# Side-chain replacements in a nanobody against a lumazine-binding family protein

An arginine, long and positively charged, sits among aromatic rings and leucines at this site on a lumazine-binding family protein from Burkholderiales. The binder is a 116-residue nanobody. Structures and outcomes alike are a model's predictions about the interface, not measurements.

Target sequence: MQSDHHASIEAIVDAYLSSVYSGDTTTLAQLFNVNAQVFGEIDGNAYHKPIAAYLNGVASRQSPQALGEPYRMRLLAVDQLGSIATATLHSPMLGFNYQLYLTLRRLEGKWSIVNKTFTNIGTE

Starting nanobody: QLQLVESGGGLVQAGGSLRLSCTASGSTYLAGWFRQGPGKEREFVAYIFENGGTTYYADSVKGRFTISRDNAKNTLYLQMNSLKSEDTAVYYCAADRYGGGNLEVWGKGTRVTVSS

Folding the sequences together gives this model.
Amino acid sequence: MQSDHHASIEAIVDAYLSSVYSGDTTTLAQLFNVNAQVFGEIDGNAYHKPIAAYLNGVASRQSPQALGEPYRMRLLAVDQLGSIATATLHSPMLGFNYQLYLTLRRLEGKWSIVNKTFTNIGTE
Amino acid sequence: QLQLVESGGGLVQAGGSLRLSCTASGSTYLAGWFRQGPGKEREFVAYIFENGGTTYYADSVKGRFTISRDNAKNTLYLQMNSLKSEDTAVYYCAADRYGGGNLEVWGKGTRVTVSS
């Protein structure tokens, strides 16, 4: 496993977290593959949106930054297997305590996010 | 399909008060109020989280408006005090149906007119 790929993956995850915090959908769109999917489970209910619909939702809300929320997002772990990877993140925001996996793939020298799967671990 | 219906708009004199209601056809997570004056972009007014304990307000309404919710009735409220002519707008409620943090459901709006 090459260490230079961890730095690249961490840079993408950091950009993801900062862009979700700020509501920067231009940057978010560049981090994802155009065919990426967002899946979630919230209180036993399914969430599923293609990335374009997810990004439209991000654009339509006040971001955590605009509301004055503290930045509390963090990368918990990265697991790289050659040209694929997962990242585990904690992303508390907007009254949710989100935890999530990102799945990433390197193709033609570029890492991109191909899936986000999330849940809320702190809301009853 | 979740539906949101606003009510309580009307004509009120400056310095007066008005209470808006938004009734949802089911439960919601993040919810709030937005407003749009003629020829203006829609602007944020207030948010309230699912538990009713955490609220956020636009600077222009802090101290004058109070958002609240009654989850047993699936109803969101906006108490508007010390109204000013610049508060004249169509007021929309919006809600996060799925818990993804996105306001995907919007009401048709209720008109508030503040006369001097």

Numbering is sequential along each chain and follows no antibody scheme. At the start, that arginine, target R61, hydrogen-bonds to binder G101 and N102 in CDR3, the third of the nanobody's binding loops. Each design is made from, and compared with, the best design so far.

## 1. L103Y

Problem: What does L103Y, an aromatic replacement in CDR3, do to the starting nanobody?

Solution: It ranks far worse. Binder L103 only grazes target S60, and with tyrosine the complex has no reliable predicted arrangement. The ring may be too bulky, but so faint a contact does not explain the loss.

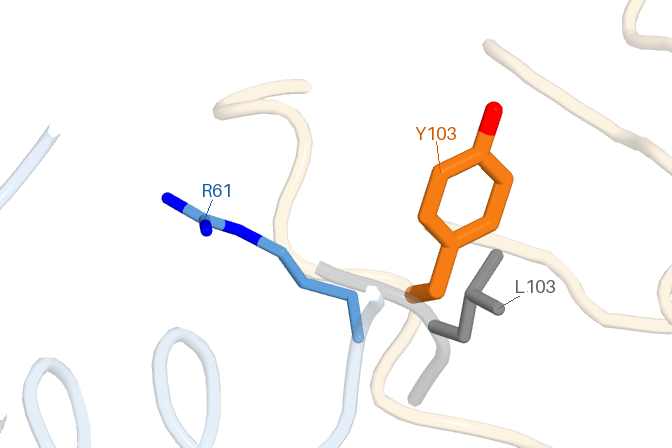
Binder L103Y beside target R61, with the old side chain gray, the new one orange and target residues blue. These views use one predicted model apiece and draw its polar contacts as dashes; a bond that most other predictions lack is treated as absent in the text.

## 2. E50H+G101Y

Problem: How does the nanobody fare with E50H+G101Y, in CDR2 and CDR3?

Solution: Computed binding goes down sharply, and the binder's placement becomes uncertain. Histidine removes a negative charge near target D43, which might seem helpful. However, binder G101 hydrogen-bonds through its backbone to target R61 and Y98, an approach that a ring could obstruct. Neither replacement is tested alone.

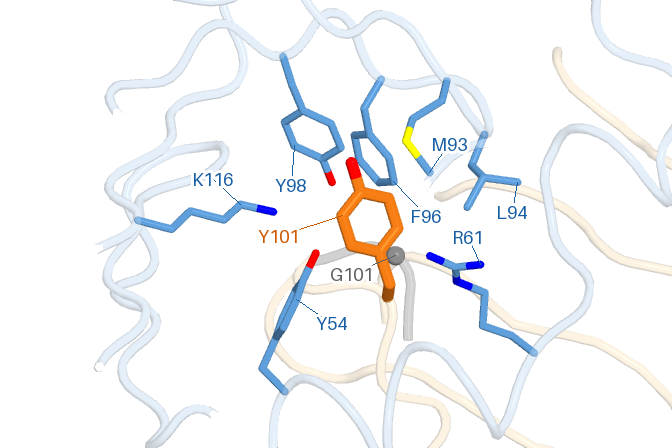
Binder G101Y among target residues including R61, L94, F96 and Y98.

## 3. E50T+Y56N

Problem: What comes of E50T+Y56N, which puts small polar residues in and beside CDR2?

Solution: The pair ranks far worse, with no dependable structure. The like-charge pairing with target D43 is again removed, but so is the binder Y56 ring that rests against target L67. Losing that hydrophobic cover is a plausible cause, though the two effects cannot be separated.

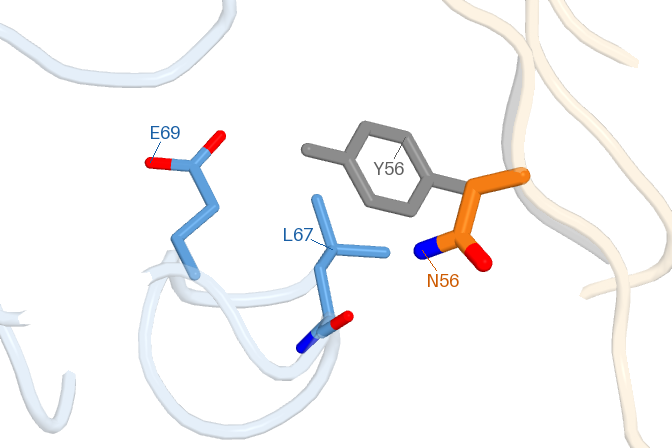
Binder Y56N, overlaid on the earlier design's pose, near target L67 and E69.

## 4. Y29D

Problem: Which way does computed binding move with Y29D in CDR1?

Solution: It goes down a long way. Binder Y29 lies against target I42 and F96 and hydrogen-bonds to target D43. Aspartate probably gives up the nonpolar contact while setting one acid beside another, although the variant cannot be placed with confidence.

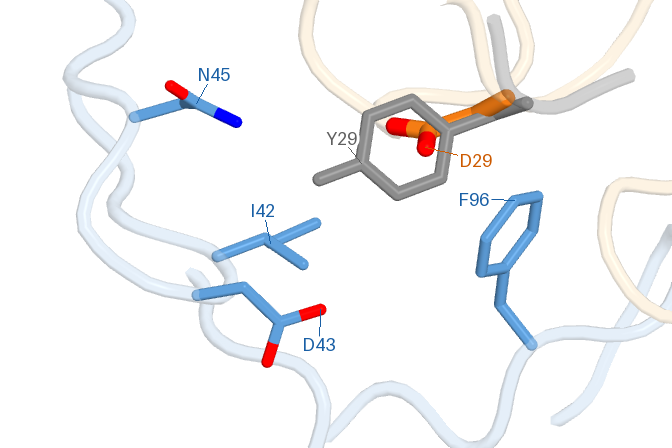
Binder Y29D with target I42, D43, N45 and F96.

## 5. Y56R

Problem: What is the effect of Y56R, a positive charge just after CDR2?

Solution: This design ranks far worse, so the start remains the best design so far. Arginine could in principle pair with nearby target E69, yet no convincing complex emerges. As in design 3, the likely lesson is that target L67 is better matched by a ring than by a polar side chain.

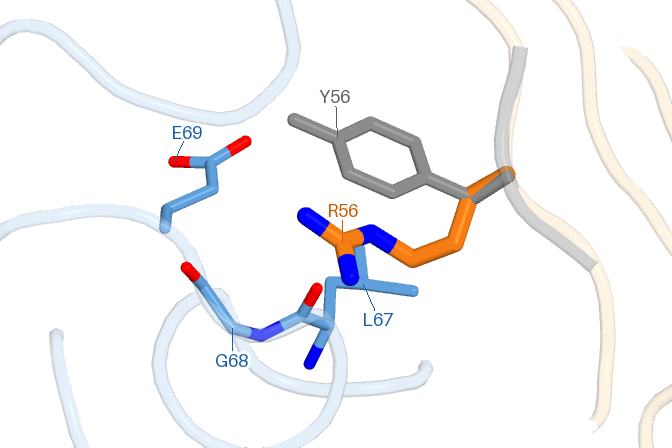
Binder Y56R, superimposed on the earlier design's pose, beside target L67, G68 and E69.

## 6. F49N

Problem: What happens when F49N trades a CDR2 ring for a small amide?

Solution: Computed binding goes up greatly, and F49N is carried forward. Phenylalanine presses against target loop residues L94 and G95, whereas asparagine just brushes G95. Elsewhere, binder L30 gains contact with target F96, and binder E104 with target K49. The smaller residue may let the nanobody settle more closely, suggesting that a local contact can cost more than it contributes.

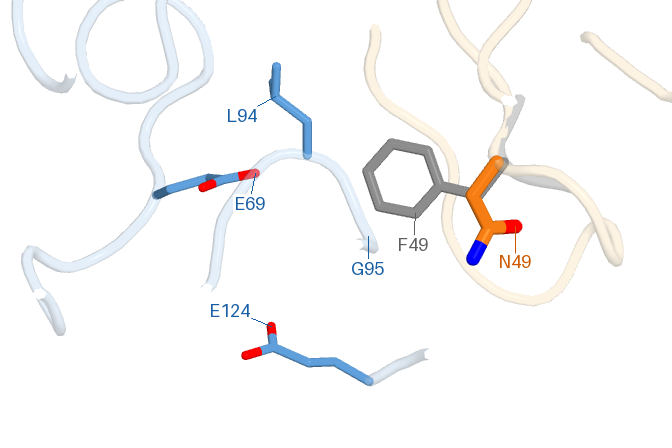
Binder F49N near target E69, L94, G95 and E124.

## 7. Y47W

Problem: With F49N in place, how does binder Y47W, at the edge of CDR2, compare?

Solution: It ranks far worse. The tyrosine lies against target Q62 and L67 and hydrogen-bonds to the Q62 backbone. Tryptophan keeps both neighbors and also reaches target R61 and L94, but loses the hydrogen bond. Broader contact apparently cannot make up for a well-placed hydroxyl.

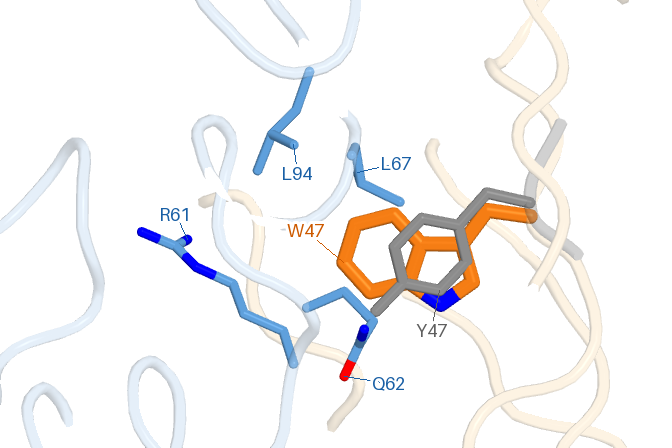
Binder Y47W with target R61, Q62, L67 and L94.

## 8. Y47R

Problem: What does binder Y47R, a flexible hydrogen-bond donor, do at the same position?

Solution: Computed binding falls steeply, and the predicted complex is unreliable. Arginine probably cannot reproduce tyrosine's geometry, in which a rigid ring covers target L67 while aiming a donor at the target Q62 backbone. Binder Y47 stays.

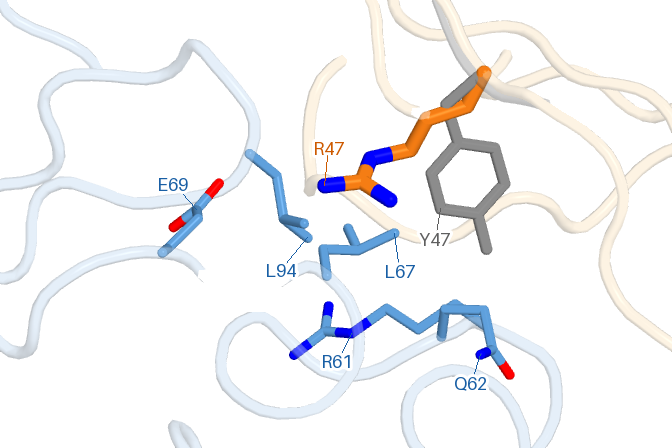
Binder Y47R, laid over the earlier design's pose, near target R61, Q62, L67, E69 and L94.

## 9. T54S+E104D

Problem: Where does T54S+E104D rank, with each side chain one carbon smaller?

Solution: It ranks worse. Binder T54 has no steady target contact, and serine there only skims target G95. Binder D104 keeps the salt bridge to target K49 but loses glutamate's packing against that lysine. The shorter reach may explain the decline, though T54S could contribute.

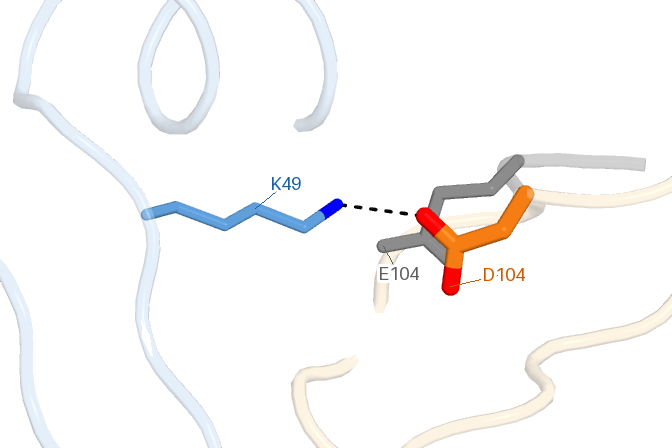
Binder E104D beside target K49.

## 10. L30W

Problem: How does L30W, a larger hydrophobic residue in CDR1, affect the prediction?

Solution: Computed binding goes down markedly. Binder L30 nestles against target L94 and F96, while the tryptophan variant has no trustworthy placement. A space that suits leucine may be too tight for a double ring.

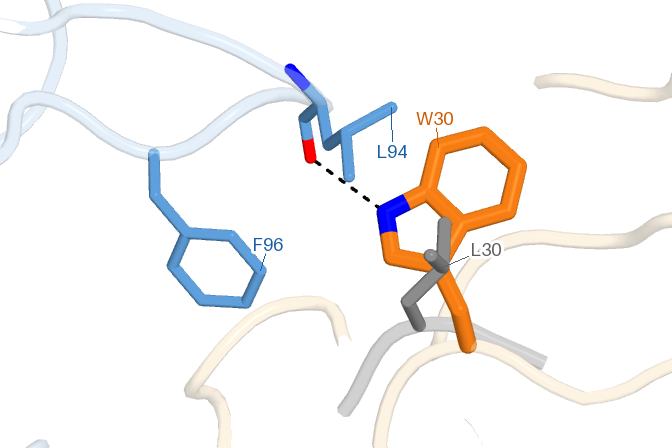
Binder L30W next to target L94 and F96.

## 11. Y56F+N102G

Problem: What follows when Y56F+N102G removes a hydroxyl near CDR2 and a side chain in CDR3?

Solution: The pair ranks better and joins F49N in the best design so far. Binder F56 gives up tyrosine's hydrogen bond to target E69, but stays against target L67 and E69 and adds L94.

Binder N102 touches target G57 and hydrogen-bonds to target R61 and the Y54 backbone, whereas glycine only grazes target G57, S60 and R61. Elsewhere, binder N51 gains a hydrogen bond to target T123. Wider nonpolar contact or a more pliable CDR3 may outweigh the lost bonds, but neither replacement can be credited alone.

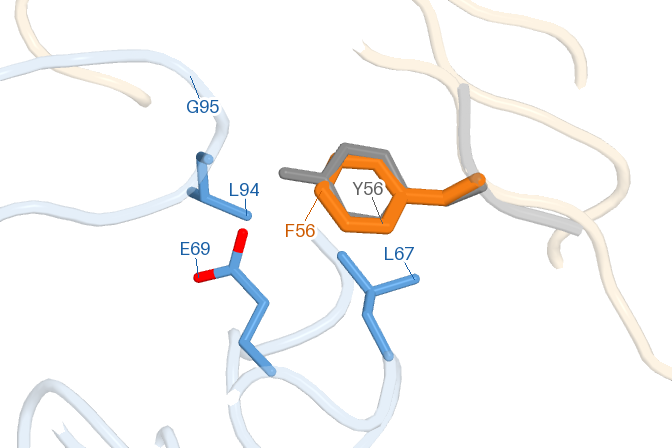
Binder Y56F with target L67, E69, L94 and G95.

## 12. G100D+G101P

Problem: How does this new background respond to G100D+G101P in CDR3?

Solution: It ranks far worse, without a credible bound structure. Binder G100 lightly touches target Y47, R61, Y98 and F118, a largely aromatic setting that may not suit aspartate. Proline restricts the backbone and lacks an amide hydrogen, so it could disrupt the bonds from binder G101 to target R61 and Y98.

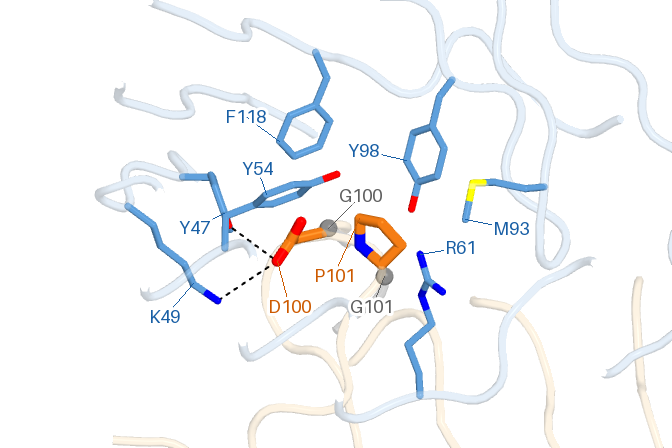
Binder G100D+G101P among target residues including Y47, R61, Y98 and F118.

## 13. G100F

Problem: What does G100F do on its own?

Solution: Computed binding goes down. The new ring meets target I42, N45, A46, Y47 and F118, and binder Y98 gains contact with target N45. Binder E50 also leaves the like charge of target D43, but binder N51 loses its hydrogen bond to target T123. These changes suggest that making room for the ring shifts the nanobody at a net cost.

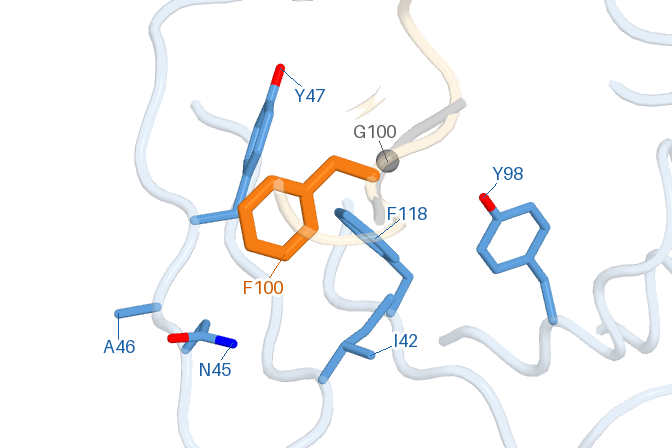
Binder G100F with target I42, N45, A46, Y47, Y98 and F118.

## 14. Y29F

Problem: What is the result of Y29F, which removes a hydroxyl from CDR1?

Solution: The design ranks far worse, and its position on the target is unresolved. Phenylalanine could still cover target I42 and F96, but cannot form the hydrogen bond to target D43. Together with Y29D, this suggests a need for a donor held at the tip of a ring.

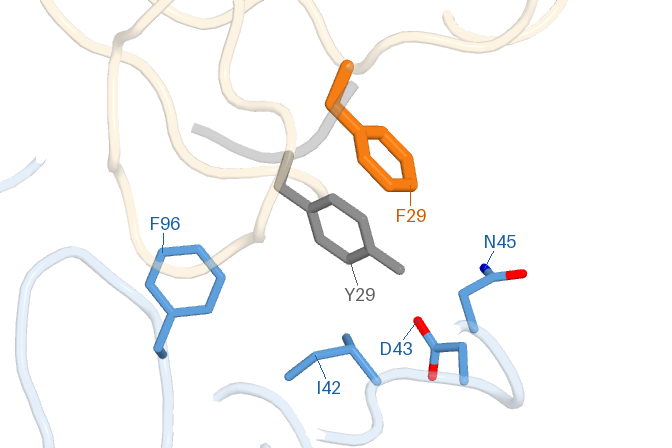
Binder Y29F, overlaid on the earlier design's pose, with target I42, D43, N45 and F96.

## 15. G100R

Problem: How does G100R, a long, charged replacement in CDR3, fare?

Solution: Computed binding drops heavily. The arginine contacts target Y47 and F118, hydrogen-bonds to that Y47, and bonds through its backbone to target Y98. Meanwhile, binder G101 loses its bond to target R61, and binder E104 its salt bridge with target K49. The loop seems to accommodate arginine at the expense of more useful interactions.

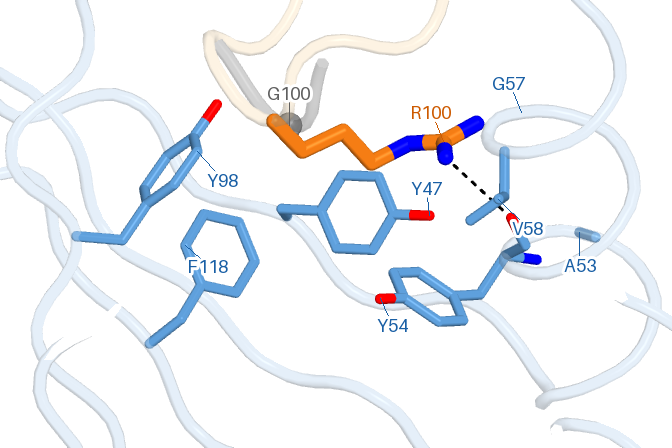
Binder G100R among target residues including Y47, Y54, Y98 and F118.

## 16. G100F+G101I

Problem: What happens when G100F+G101I adds neighboring hydrophobic side chains to CDR3?

Solution: The pair ranks far worse. Binder F100 makes the same contacts as in design 13, and binder Y98 gains contact and a backbone hydrogen bond with target N45. Binder I101 lies against target R61, M93, L94, F96 and Y98, but glycine's backbone bonds are gone.

Binder L30 also loses target L94, while binder Y47 and L103 lose their hydrogen bonds to target Q62 and S60, respectively. The added bulk appears to pry other parts of the interface loose.

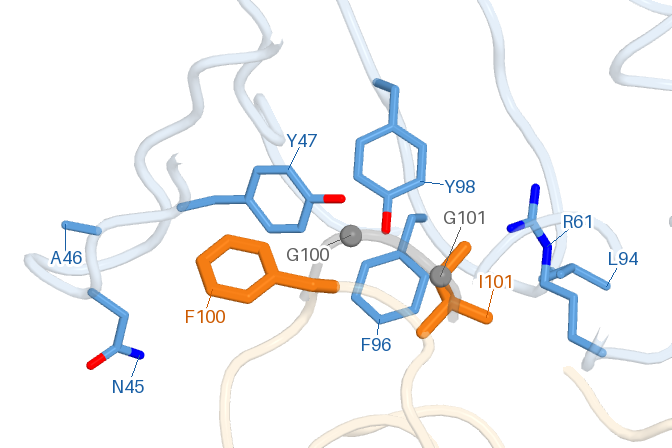
Binder G100F+G101I with target N45, A46, Y47, R61, L94, F96 and Y98.

## 17. L30I+D96W

Problem: Where does L30I+D96W, in CDR1 and CDR3, leave computed binding?

Solution: It goes far down, with no well-defined complex. Isoleucine branches closer to the backbone than leucine and may fit target L94 and F96 less well. Binder D96 scarcely reaches target F96, and tryptophan could crowd that same patch. Either replacement might be responsible.

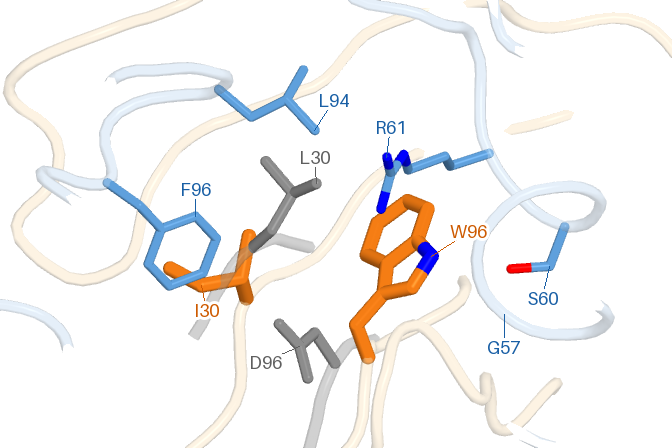
Binder L30I+D96W, superimposed on the earlier design's pose, with target G57, S60, R61, L94 and F96.

## What this target wants from a binder

The best design overall is design 11, which carries F49N+Y56F+N102G. It ranks far better than the start, and its interface is predicted with confidence.

Its sequence: QLQLVESGGGLVQAGGSLRLSCTASGSTYLAGWFRQGPGKEREFVAYINENGGTTFYADSVKGRFTISRDNAKNTLYLQMNSLKSEDTAVYYCAADRYGGGGLEVWGKGTRVTVSS

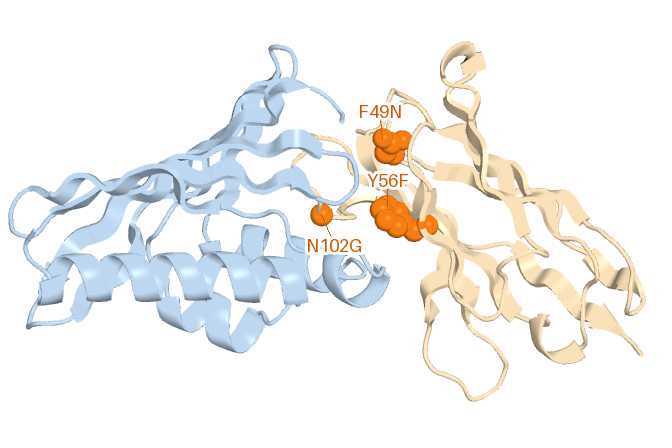
The whole final complex, with the target pale blue, the binder pale orange and the changes F49N+Y56F+N102G as orange spheres.

The predictions favor tyrosines at binder positions 29 and 47, each combining ring contact with a hydrogen bond, to target D43 and the target Q62 backbone, respectively. They also favor binder L30 against target L94 and F96, an aromatic ring at binder 56 over target L67, and asparagine over phenylalanine at binder 49.

In CDR3, the preferred design has glycines at 99 to 102, with backbone hydrogen bonds to target R61 and Y98. Binder L103 rests against target R61, and binder E104 pairs with target K49. The support for binder G102, and for glutamate over aspartate at 104, comes only from paired replacements. Whether removing the charge of binder E50 would help remains open.

The predictions argue against giving up either tyrosine's hydroxyl, putting a strongly polar residue at binder 56, or adding bulk at binder 30, 100, 101 or 103. At this site, they favor a replacement that preserves the fit of the whole interface over one that simply touches more of the target.